# Substitutions in an antibody Fv against a HicB family antitoxin

The target was a bacterial HicB family antitoxin from a type II toxin-antitoxin system.

Target sequence: MRESDRYVKVVSWSEEDGCYVGMAPGLFSGGCHGDDQQAVFDELVQIVEEWIAHFNSRGEPLPPPTSGRIEQLLHLPAAE

Starting Fv, with heavy (HC) and light (LC) chains each numbered sequentially: VH: DVQLQESGPSLVKPSQTLSLTCSVTGDKVTRLAWSWIRKFPGNRLEYMGYVGSKGSTYYNPSLKSRISITRDTSKNQYYLDLNSVTTEDTATYYCANLQLFYWGQGTLVTVSA VL: DIVLTQSPATLSVTPGNSVSLSCRASQSIEQNLHWYQQKSHESPRLLIKFAKILSSGIPSRFSGSGSGTDFTLSINSVETEDFGMYFCQQGWELPLTFGGGTKLEIK

Predicted starting complex, target first:
């Protein structure tokens, strides 16, 4: 199990942007998007891993895990 | 250590395109998302958009189709083009990576006749 | 867009006293709120990330609290170097947004 597995990753279609957008609720929104849903998800996984590695290398604490809170996260404001 | 430095003209005429460069040292512009933010007179900050790790872009809808953010990975730079500017685009422009919390020093761009 | 409302707009304080600055979000952003200090002619300086995590190199007199919609930055025993502008920023959804700022000034 990787430390990045503790953070939920979501890819959804954005009508406003006309593409798929990746986000990690509780960490950051955006950073990746495109026309291929699977490719966007793979990029999002990589971005979260790079982000975690950055703060781990600095000895800085990470925000709370989100993997056990998916129902709470799904009550986020609807994408319009 | 990571440094971001904005460069470009400080005066732009209305209806022209505002073009800025961000030069990044100590990290790569392919690492996460690299953004432009501006601060208007009166201290209001506006997030403008980003270019992502693989070159994908996001633009704030408030700028509609006037904005373009691009990059050159060989020069480790990324760029802002804002078309059809008016005096309301007068602001201090920052390059930043808000995922890693890097900020440039900012550059004031005045739009006037 | 998520609106962040900072209050008060200006806060006058005698050095040595403690203060609290407020940031209120128009919808829940959980803990995805960051605090910056910005002095004249400088770039923003990260103080607190994710509501409560002190940024590296920031004095322990700074602390953050809150979750959901109501967030507070506290400065215990304000020093003269602390005067300037303070902004909150949400990272929950695009476009990212900033509060209107609180100016901390000497009383």
């Amino acid at each position: 199990m990787r430390e990045s597995d503790r953070y939920v990753k979501v890819v959804s279609w954005s009508e406003e942007d006309g593409c798929y957008v990746g986000m990690a609720p509780g960490l950051f929104s955006g950073g990746c998007h495109g026309d291929d849903q699977q490719a966007v998800f793979d990029e999002l996984v990589q971005i979260v891993e790079e982000w975690i590695a950055h703060f781990n290398s600095r000895g800085e604490p990470l925000p709370p895990p989100t993997s056990g809170r998916i129902e709470q996260l799904l009550h986020l404001p609807a994408a319009e | 250590d990571v440094q971001l430095q904005e460069s470009g003209p400080s005066l732009v005429k209305p209806s022209q395109t505002l073009s800025l460069t961000c030069s990044v040292t100590g990290d790569k512009v392919t690492r996460l998302a690299w953004s432009w933010i501006r601060k208007f007179p009166g201290n209001r900050l506006e997030y403008m958009g980003y270019v992502g790790s693989k070159g994908s872009t996001y633009y704030n809808p408030s700028l509609k189709s006037r904005i373009s953010i691009t990059r050159d990975t060989s020069k480790n730079q990324y760029y802002l083009d804002l078309n059809s500017v008016t005096t309301e685009d007068t602001a201090t422009y920052y390059c930043a990576n808000l995922q890693l919390f890097y900020w440039g020093q900012g550059t004031l761009v005045t739009v006037s006749a | 867009d998520i609106v962040l409302t900072q209050s008060p707009a200006t806060l006058s304080v005698t050095p040595g006293n403690s203060v609290s600055l407020s940031c209120r979000a128009s919808q829940s952003i959980e803990q995805n709120l960051h605090w910056y200090q910005q002095k004249s002619h400088e770039s923003p300086r990260l103080l607190i990330k994710f509501a409560k995590i002190l940024s590296s190199g920031i004095p322990s007199r700074f602390s953050g609290s809150g979750s959901g919609t109501d967030f507070t930055l506290s400065i215990n025993s304000v020093e003269t170097e602390d005067f300037g502008m303070y902004f909150c920023q949400q990272g929950w959804e695009l476009p990212l947004t900033f509060g209107g700022g609180t100016k901390l000034e000497i009383k």

Every structure and outcome here was predicted by computer, not measured in a laboratory.

## Around target Phe28, His33 and Trp51

Judged against the starting design, HC Ala33Gln + Ser53Arg + Gln99Met conferred improved predicted binding and became the running best. HC Ser53 had hydrogen-bonded to target Glu43, whereas the longer, positive arginine formed salt bridges with both Glu43 and Glu50, hydrogen-bonded to Gln46 and lay against Ile47. HC Met99 kept the glutamine's contacts and added packing on target Trp51, while HC Gln33 reached target Gly30. Any of these could have contributed.

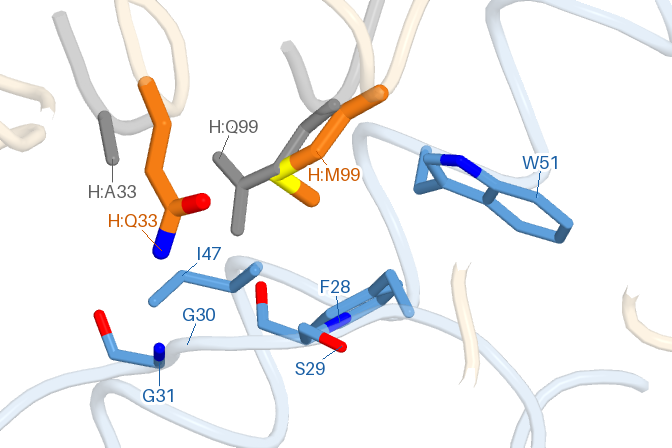
HC Gln99Met and Ala33Gln near target Phe28, Gly30 and Trp51, with old side chains gray, new ones orange and target residues blue. These views use one predicted model apiece and draw its polar contacts as dashes; the discussion ignores those that don't recur across predictions.

The HC Met99Lys + LC Ser28Tyr change seemed to hurt predicted binding and was dropped. HC Lys99 gained a hydrogen bond to the backbone of target Gly30 but stopped packing against Trp51, and LC Tyr28 settled against target His75. A charge between aromatic rings may have been costly, though the lysine was not tested alone.

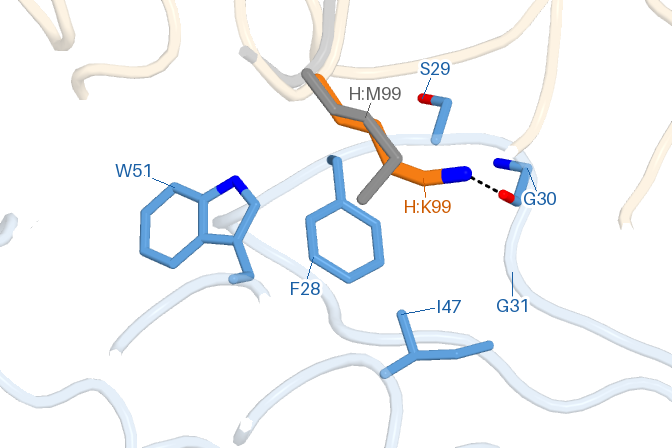
HC Met99Lys near target Phe28, Gly30 and Trp51.

Variant HC Ser56Tyr was predicted to enhance affinity and became the running best. Both residues contacted target His33, but an aromatic ring probably offered the histidine a broader surface. HC Gln33 also gained a hydrogen bond to the backbone of target Gly31.

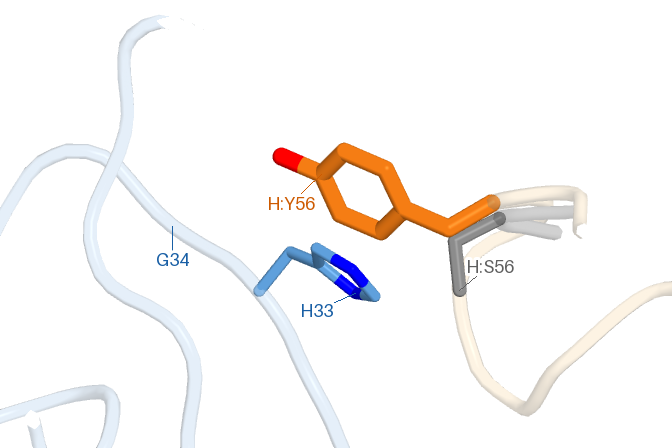
HC Ser56Tyr beside target His33 and Gly34.

## Along the target's Pro25–Gly31 loop

LC Trp92Glu was likely neutral for binding relative to the running best and was not kept. The tryptophan had rested on target Gly26 and Leu73, with a backbone hydrogen bond to Ser29, while glutamate only grazed these residues. The contacts did not explain why this loss cost so little.

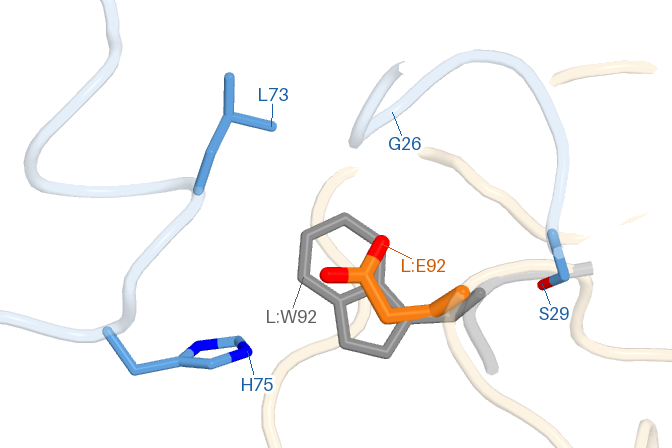
LC Trp92Glu near target Gly26, Ser29, Leu73 and His75.

Judged against the running best, LC Glu30Leu + Asn32Val conferred improved modelled binding and was carried forward. LC Leu30 traded a salt bridge with target Arg69 for packing against Gln72, and LC Gln31 picked up a hydrogen bond to Arg69. LC Val32 replaced a hydrogen bond to the target Gly26 backbone with nonpolar contact there. Exposed polar pairs compete with water, so covering surface may have been worth more.

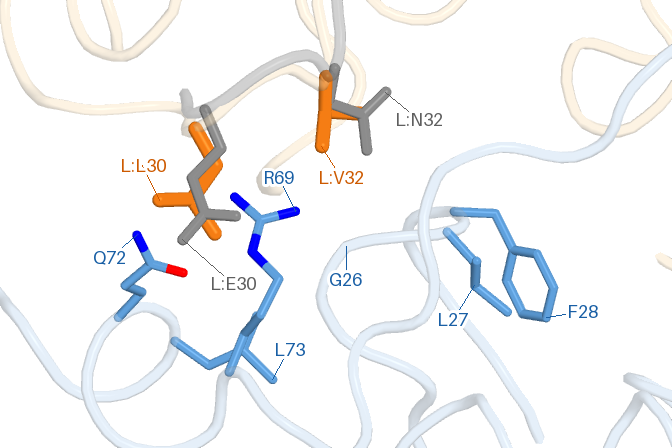
LC Glu30Leu and Asn32Val near target Gly26, Arg69 and Gln72.

The HC Tyr50Arg + LC Gly91Ser change seemed to hurt in the prediction and was discarded. HC Tyr50 had lain against target Gly30, which the arginine hardly reached, and HC Gln33 lost contacts with target Ser29 and Gly30. LC Ser91 still bonded to target Ser29 through its backbone. Glycine leaves the main chain exposed, and a flat ring may have covered it better than a flexible, charged side chain.

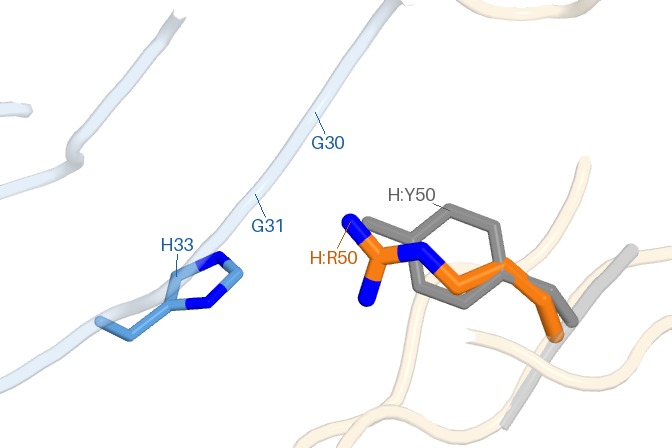
HC Tyr50Arg near target Gly30, Gly31 and His33.

## From target His54 to Pro61

Variant HC Phe101Leu was predicted to preserve affinity and was not adopted. The ring's contact with target Phe55 vanished, as did HC Met99's packing on Trp51. A new hydrogen bond from HC Tyr102 to target His54 may have partly compensated.

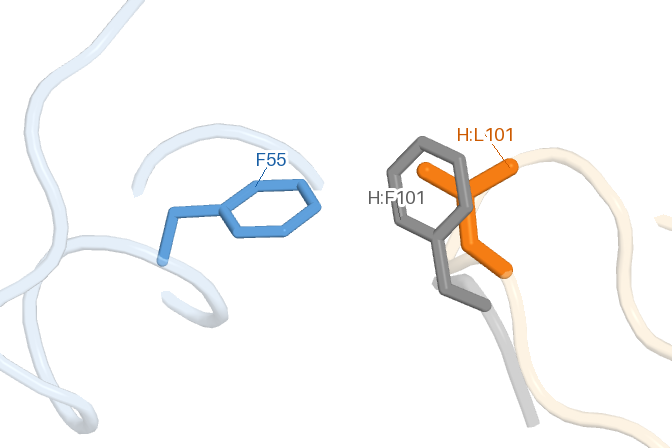
HC Phe101Leu beside target Phe55.

LC Ile53Phe was likely neutral for binding, so isoleucine stayed. Either side chain rested on target Pro61, and the larger ring found no additional partner.

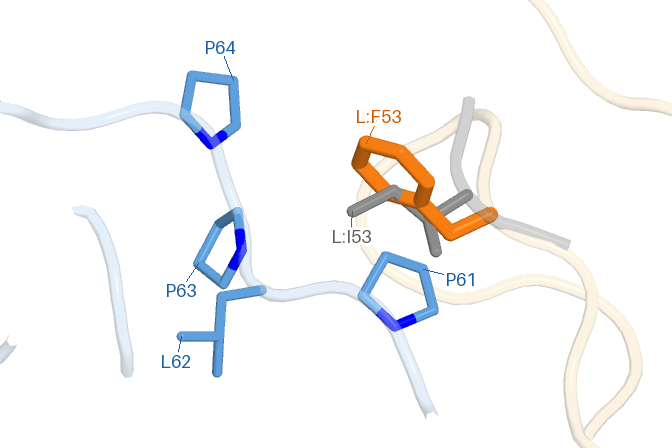
LC Ile53Phe beside target Pro61 to Pro64.

Judged against the running best, HC Leu100Lys + Tyr102Ile conferred diminished predicted binding and was set aside. HC Leu100 had touched target His54 and Phe55, but lysine reached only His54. HC Ile102 lost the tyrosine's contact with His54 too. Together, the substitutions seem to have thinned the nonpolar cover on this end of the helix.

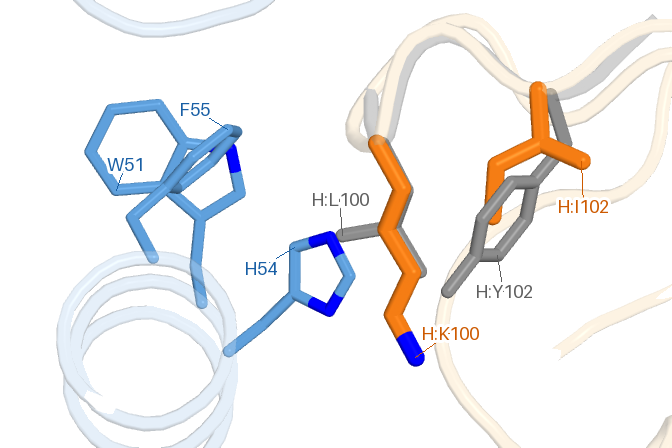
HC Leu100Lys and Tyr102Ile near target Trp51, His54 and Phe55.

## Target Ser29, Glu50 and their surroundings

The HC Leu32Phe + LC Leu96Asp change seemed to help modelled binding and became the running best. HC Leu32 had contacted target Ile47, whereas phenylalanine spread over Glu50 and Trp51. LC Leu96 had only brushed target Ser29, but aspartate hydrogen-bonded to it, while LC Gly91 and Trp92 lost backbone bonds to that serine. Both aromatic packing and a polar partner for the serine were plausible contributors.

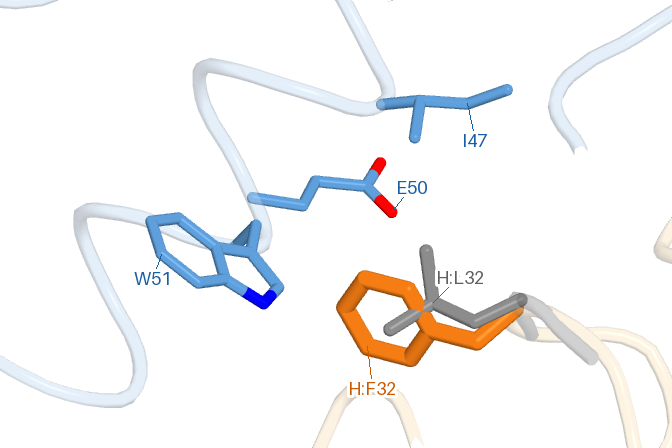
HC Leu32Phe near target Ile47, Glu50 and Trp51.

Variant LC Ile29Val + Gln31His + Trp92Glu was predicted to preserve affinity and was not kept. LC position 29 made no lasting contact either way. LC His31 exchanged the hydrogen bond to target Arg69 for contacts with Gly26 and Pro64. LC Glu92 gave up packing on target Pro25, Gly26 and Leu73 but bonded to the Gly26 backbone, so gains and losses may have balanced.

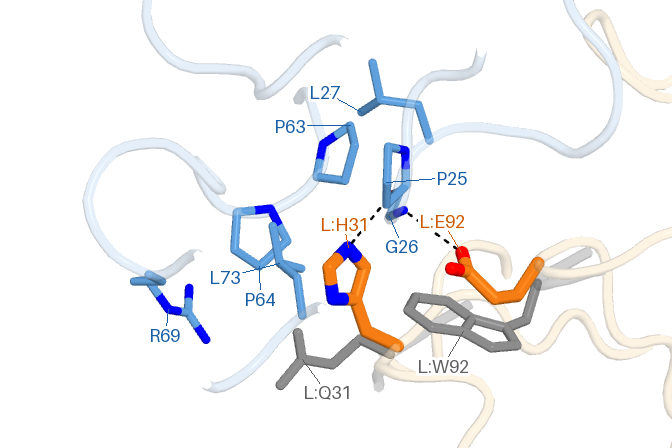
LC Trp92Glu and Gln31His near target Pro25, Gly26, Pro64, Arg69 and Leu73.

HC Tyr56Arg + LC Trp92Glu was likely neutral for binding and left the running best unchanged. HC Tyr56, which by then also hydrogen-bonded to target Asp17, gave way to an arginine that both touched and hydrogen-bonded to His33. Its flat guanidinium group may have stood in for the ring. LC Glu92 again swapped packing for a bond to the target Gly26 backbone.

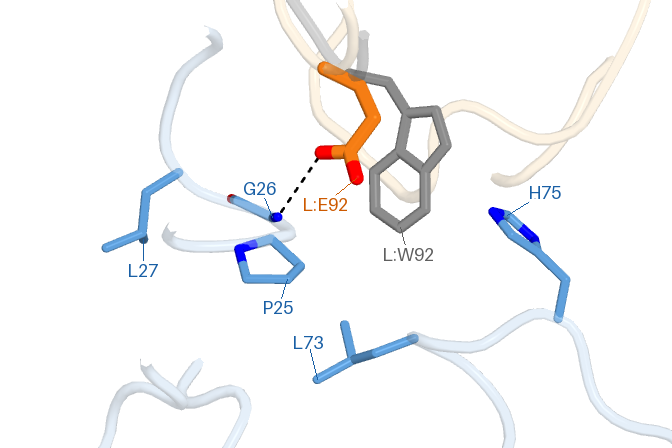
LC Trp92Glu near target Pro25, Gly26 and Leu73.

## The HC CDR3 edge and LC CDR1 and CDR2

Judged against the running best, HC Tyr102Gly conferred no appreciable change in predicted binding and was not adopted. Removing the ring erased its contact with target His54, which was evidently dispensable. This pointed tentatively to the lysine as the problem in HC Leu100Lys + Tyr102Ile.

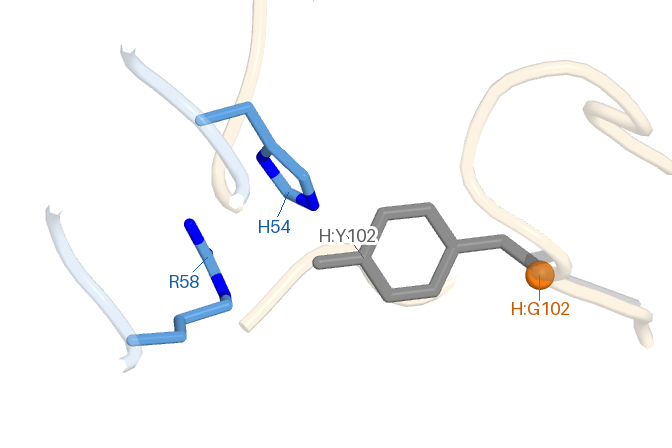
HC Tyr102Gly near target His54 and Arg58.

The HC Tyr56Ser + HC Leu100Met + LC Phe50Asn change seemed to hurt predicted binding and was dropped. LC Phe50 had filled a hydrophobic patch of target Leu27, Trp51 and Pro63, of which the small, polar asparagine reached only Pro63. HC Ser56 undid an earlier gain and lost the bond to target Asp17. HC Met100 contacted target His54 and Phe55, making the two lost rings the likelier causes.

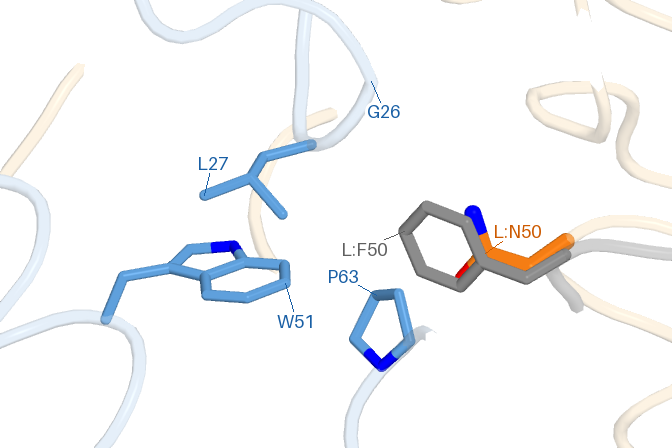
LC Phe50Asn near target Leu27, Trp51 and Pro63.

Variant HC Tyr102Ser + LC Leu30Phe + LC Gly91Ala was predicted to preserve affinity and was not retained. LC Phe30 extended the leucine's contacts beyond target Gln72 and Leu73 to Gly26, Thr66 and Arg69. However, LC Gln31 lost its bond to Arg69, and HC Ser102 no longer reached target His54. LC Ala91 kept the backbone bond to target Ser29. A wider footprint thus brought no net gain.

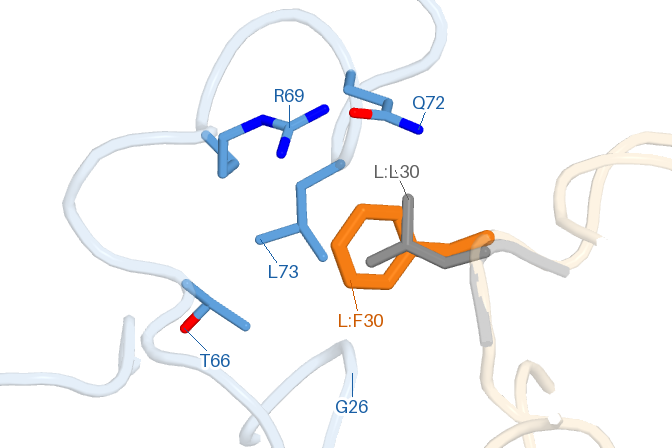
LC Leu30Phe among target Gly26, Thr66, Arg69, Gln72 and Leu73.

HC Phe32Tyr + HC Tyr102Ser + LC Asp96His was likely detrimental to binding and was discarded. HC Tyr32 hydrogen-bonded to the backbone of target Glu50 but lost the packing on Glu50 and Trp51. LC His96 lost the hydrogen bond to target Ser29. Since HC Tyr102 had proved dispensable in the model, one or both of these losses probably mattered more.

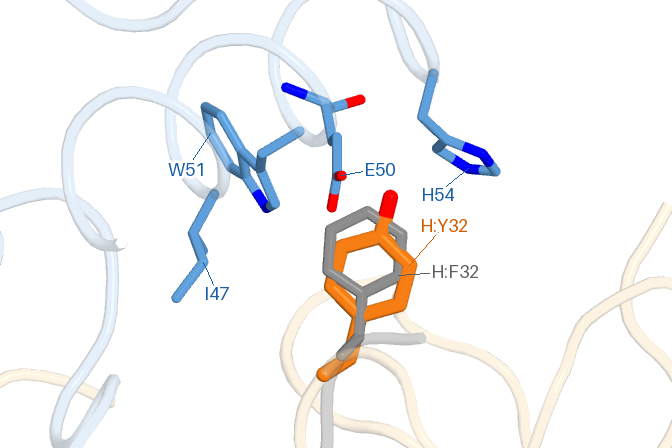
HC Phe32Tyr near target Ile47, Glu50, Trp51 and His54.

Judged against the running best, LC Phe50Trp + Ile53Leu conferred essentially unchanged predicted binding and was not kept. LC Trp50 still covered target Trp51 and Pro63, replacing packing on Leu27 with hydrogen bonds to the Gly26 and Leu27 backbone. LC Leu53 rested on target Pro61 as isoleucine had. Both substitutions conserved the hydrophobic character of the site.

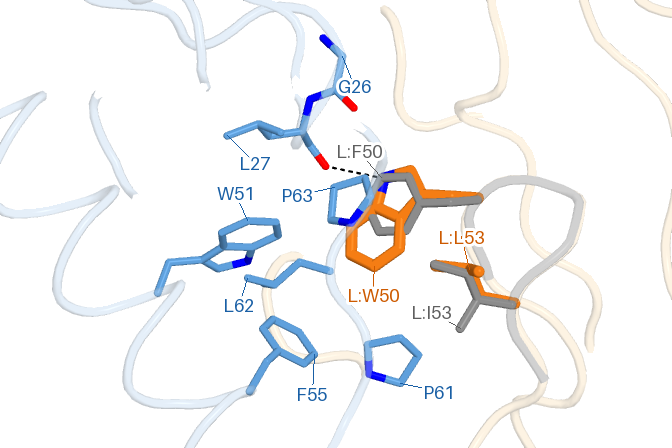
LC Phe50Trp and Ile53Leu near target Gly26, Leu27, Trp51, Pro61 and Pro63.

## The resulting interface

The best design overall carried HC Leu32Phe + Ala33Gln + Ser53Arg + Ser56Tyr + Gln99Met and LC Glu30Leu + Asn32Val + Leu96Asp. It was predicted to bind far better than the starting design, with a confidently modelled interface.

Final sequence: VH: DVQLQESGPSLVKPSQTLSLTCSVTGDKVTRFQWSWIRKFPGNRLEYMGYVGRKGYTYYNPSLKSRISITRDTSKNQYYLDLNSVTTEDTATYYCANLMLFYWGQGTLVTVSA VL: DIVLTQSPATLSVTPGNSVSLSCRASQSILQVLHWYQQKSHESPRLLIKFAKILSSGIPSRFSGSGSGTDFTLSINSVETEDFGMYFCQQGWELPDTFGGGTKLEIK

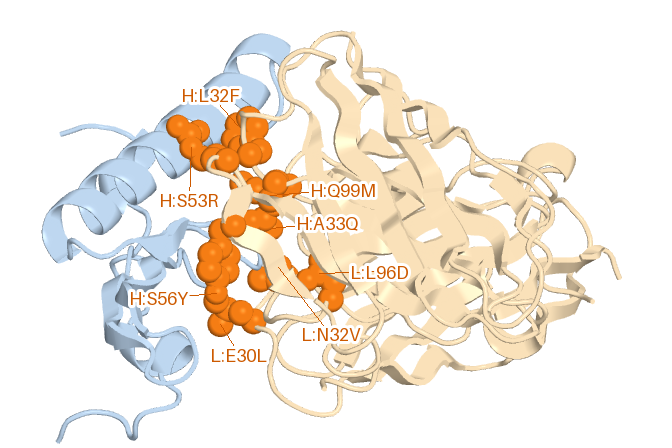
The final complex, with the target pale blue, the binder pale orange and side chains that differ from the start as orange spheres.

The predictions favored surrounding target Trp51 with hydrophobic side chains: phenylalanine at HC 32, methionine at HC 99 and an aromatic ring at LC 50. They also favored arginine at HC 53 for target Glu43 and Glu50, and nonpolar residues at HC 100 and at LC 30 and 32. The target's Ser29–Gly31 stretch suited hydrogen bonding from HC Gln33 and LC Asp96, with cover from HC Tyr50. Most of these preferences came from combined substitutions, and only the gain from HC Tyr56, facing target His33, was isolated.

HC 101 and 102 and LC 53 and 92 tolerated the substitutions tried alone there. The predictions argued against variants that placed positive charge at HC 50, 99 or 100, shrank the rings at HC 56 and LC 50, or gave up both HC Phe32 and LC Asp96.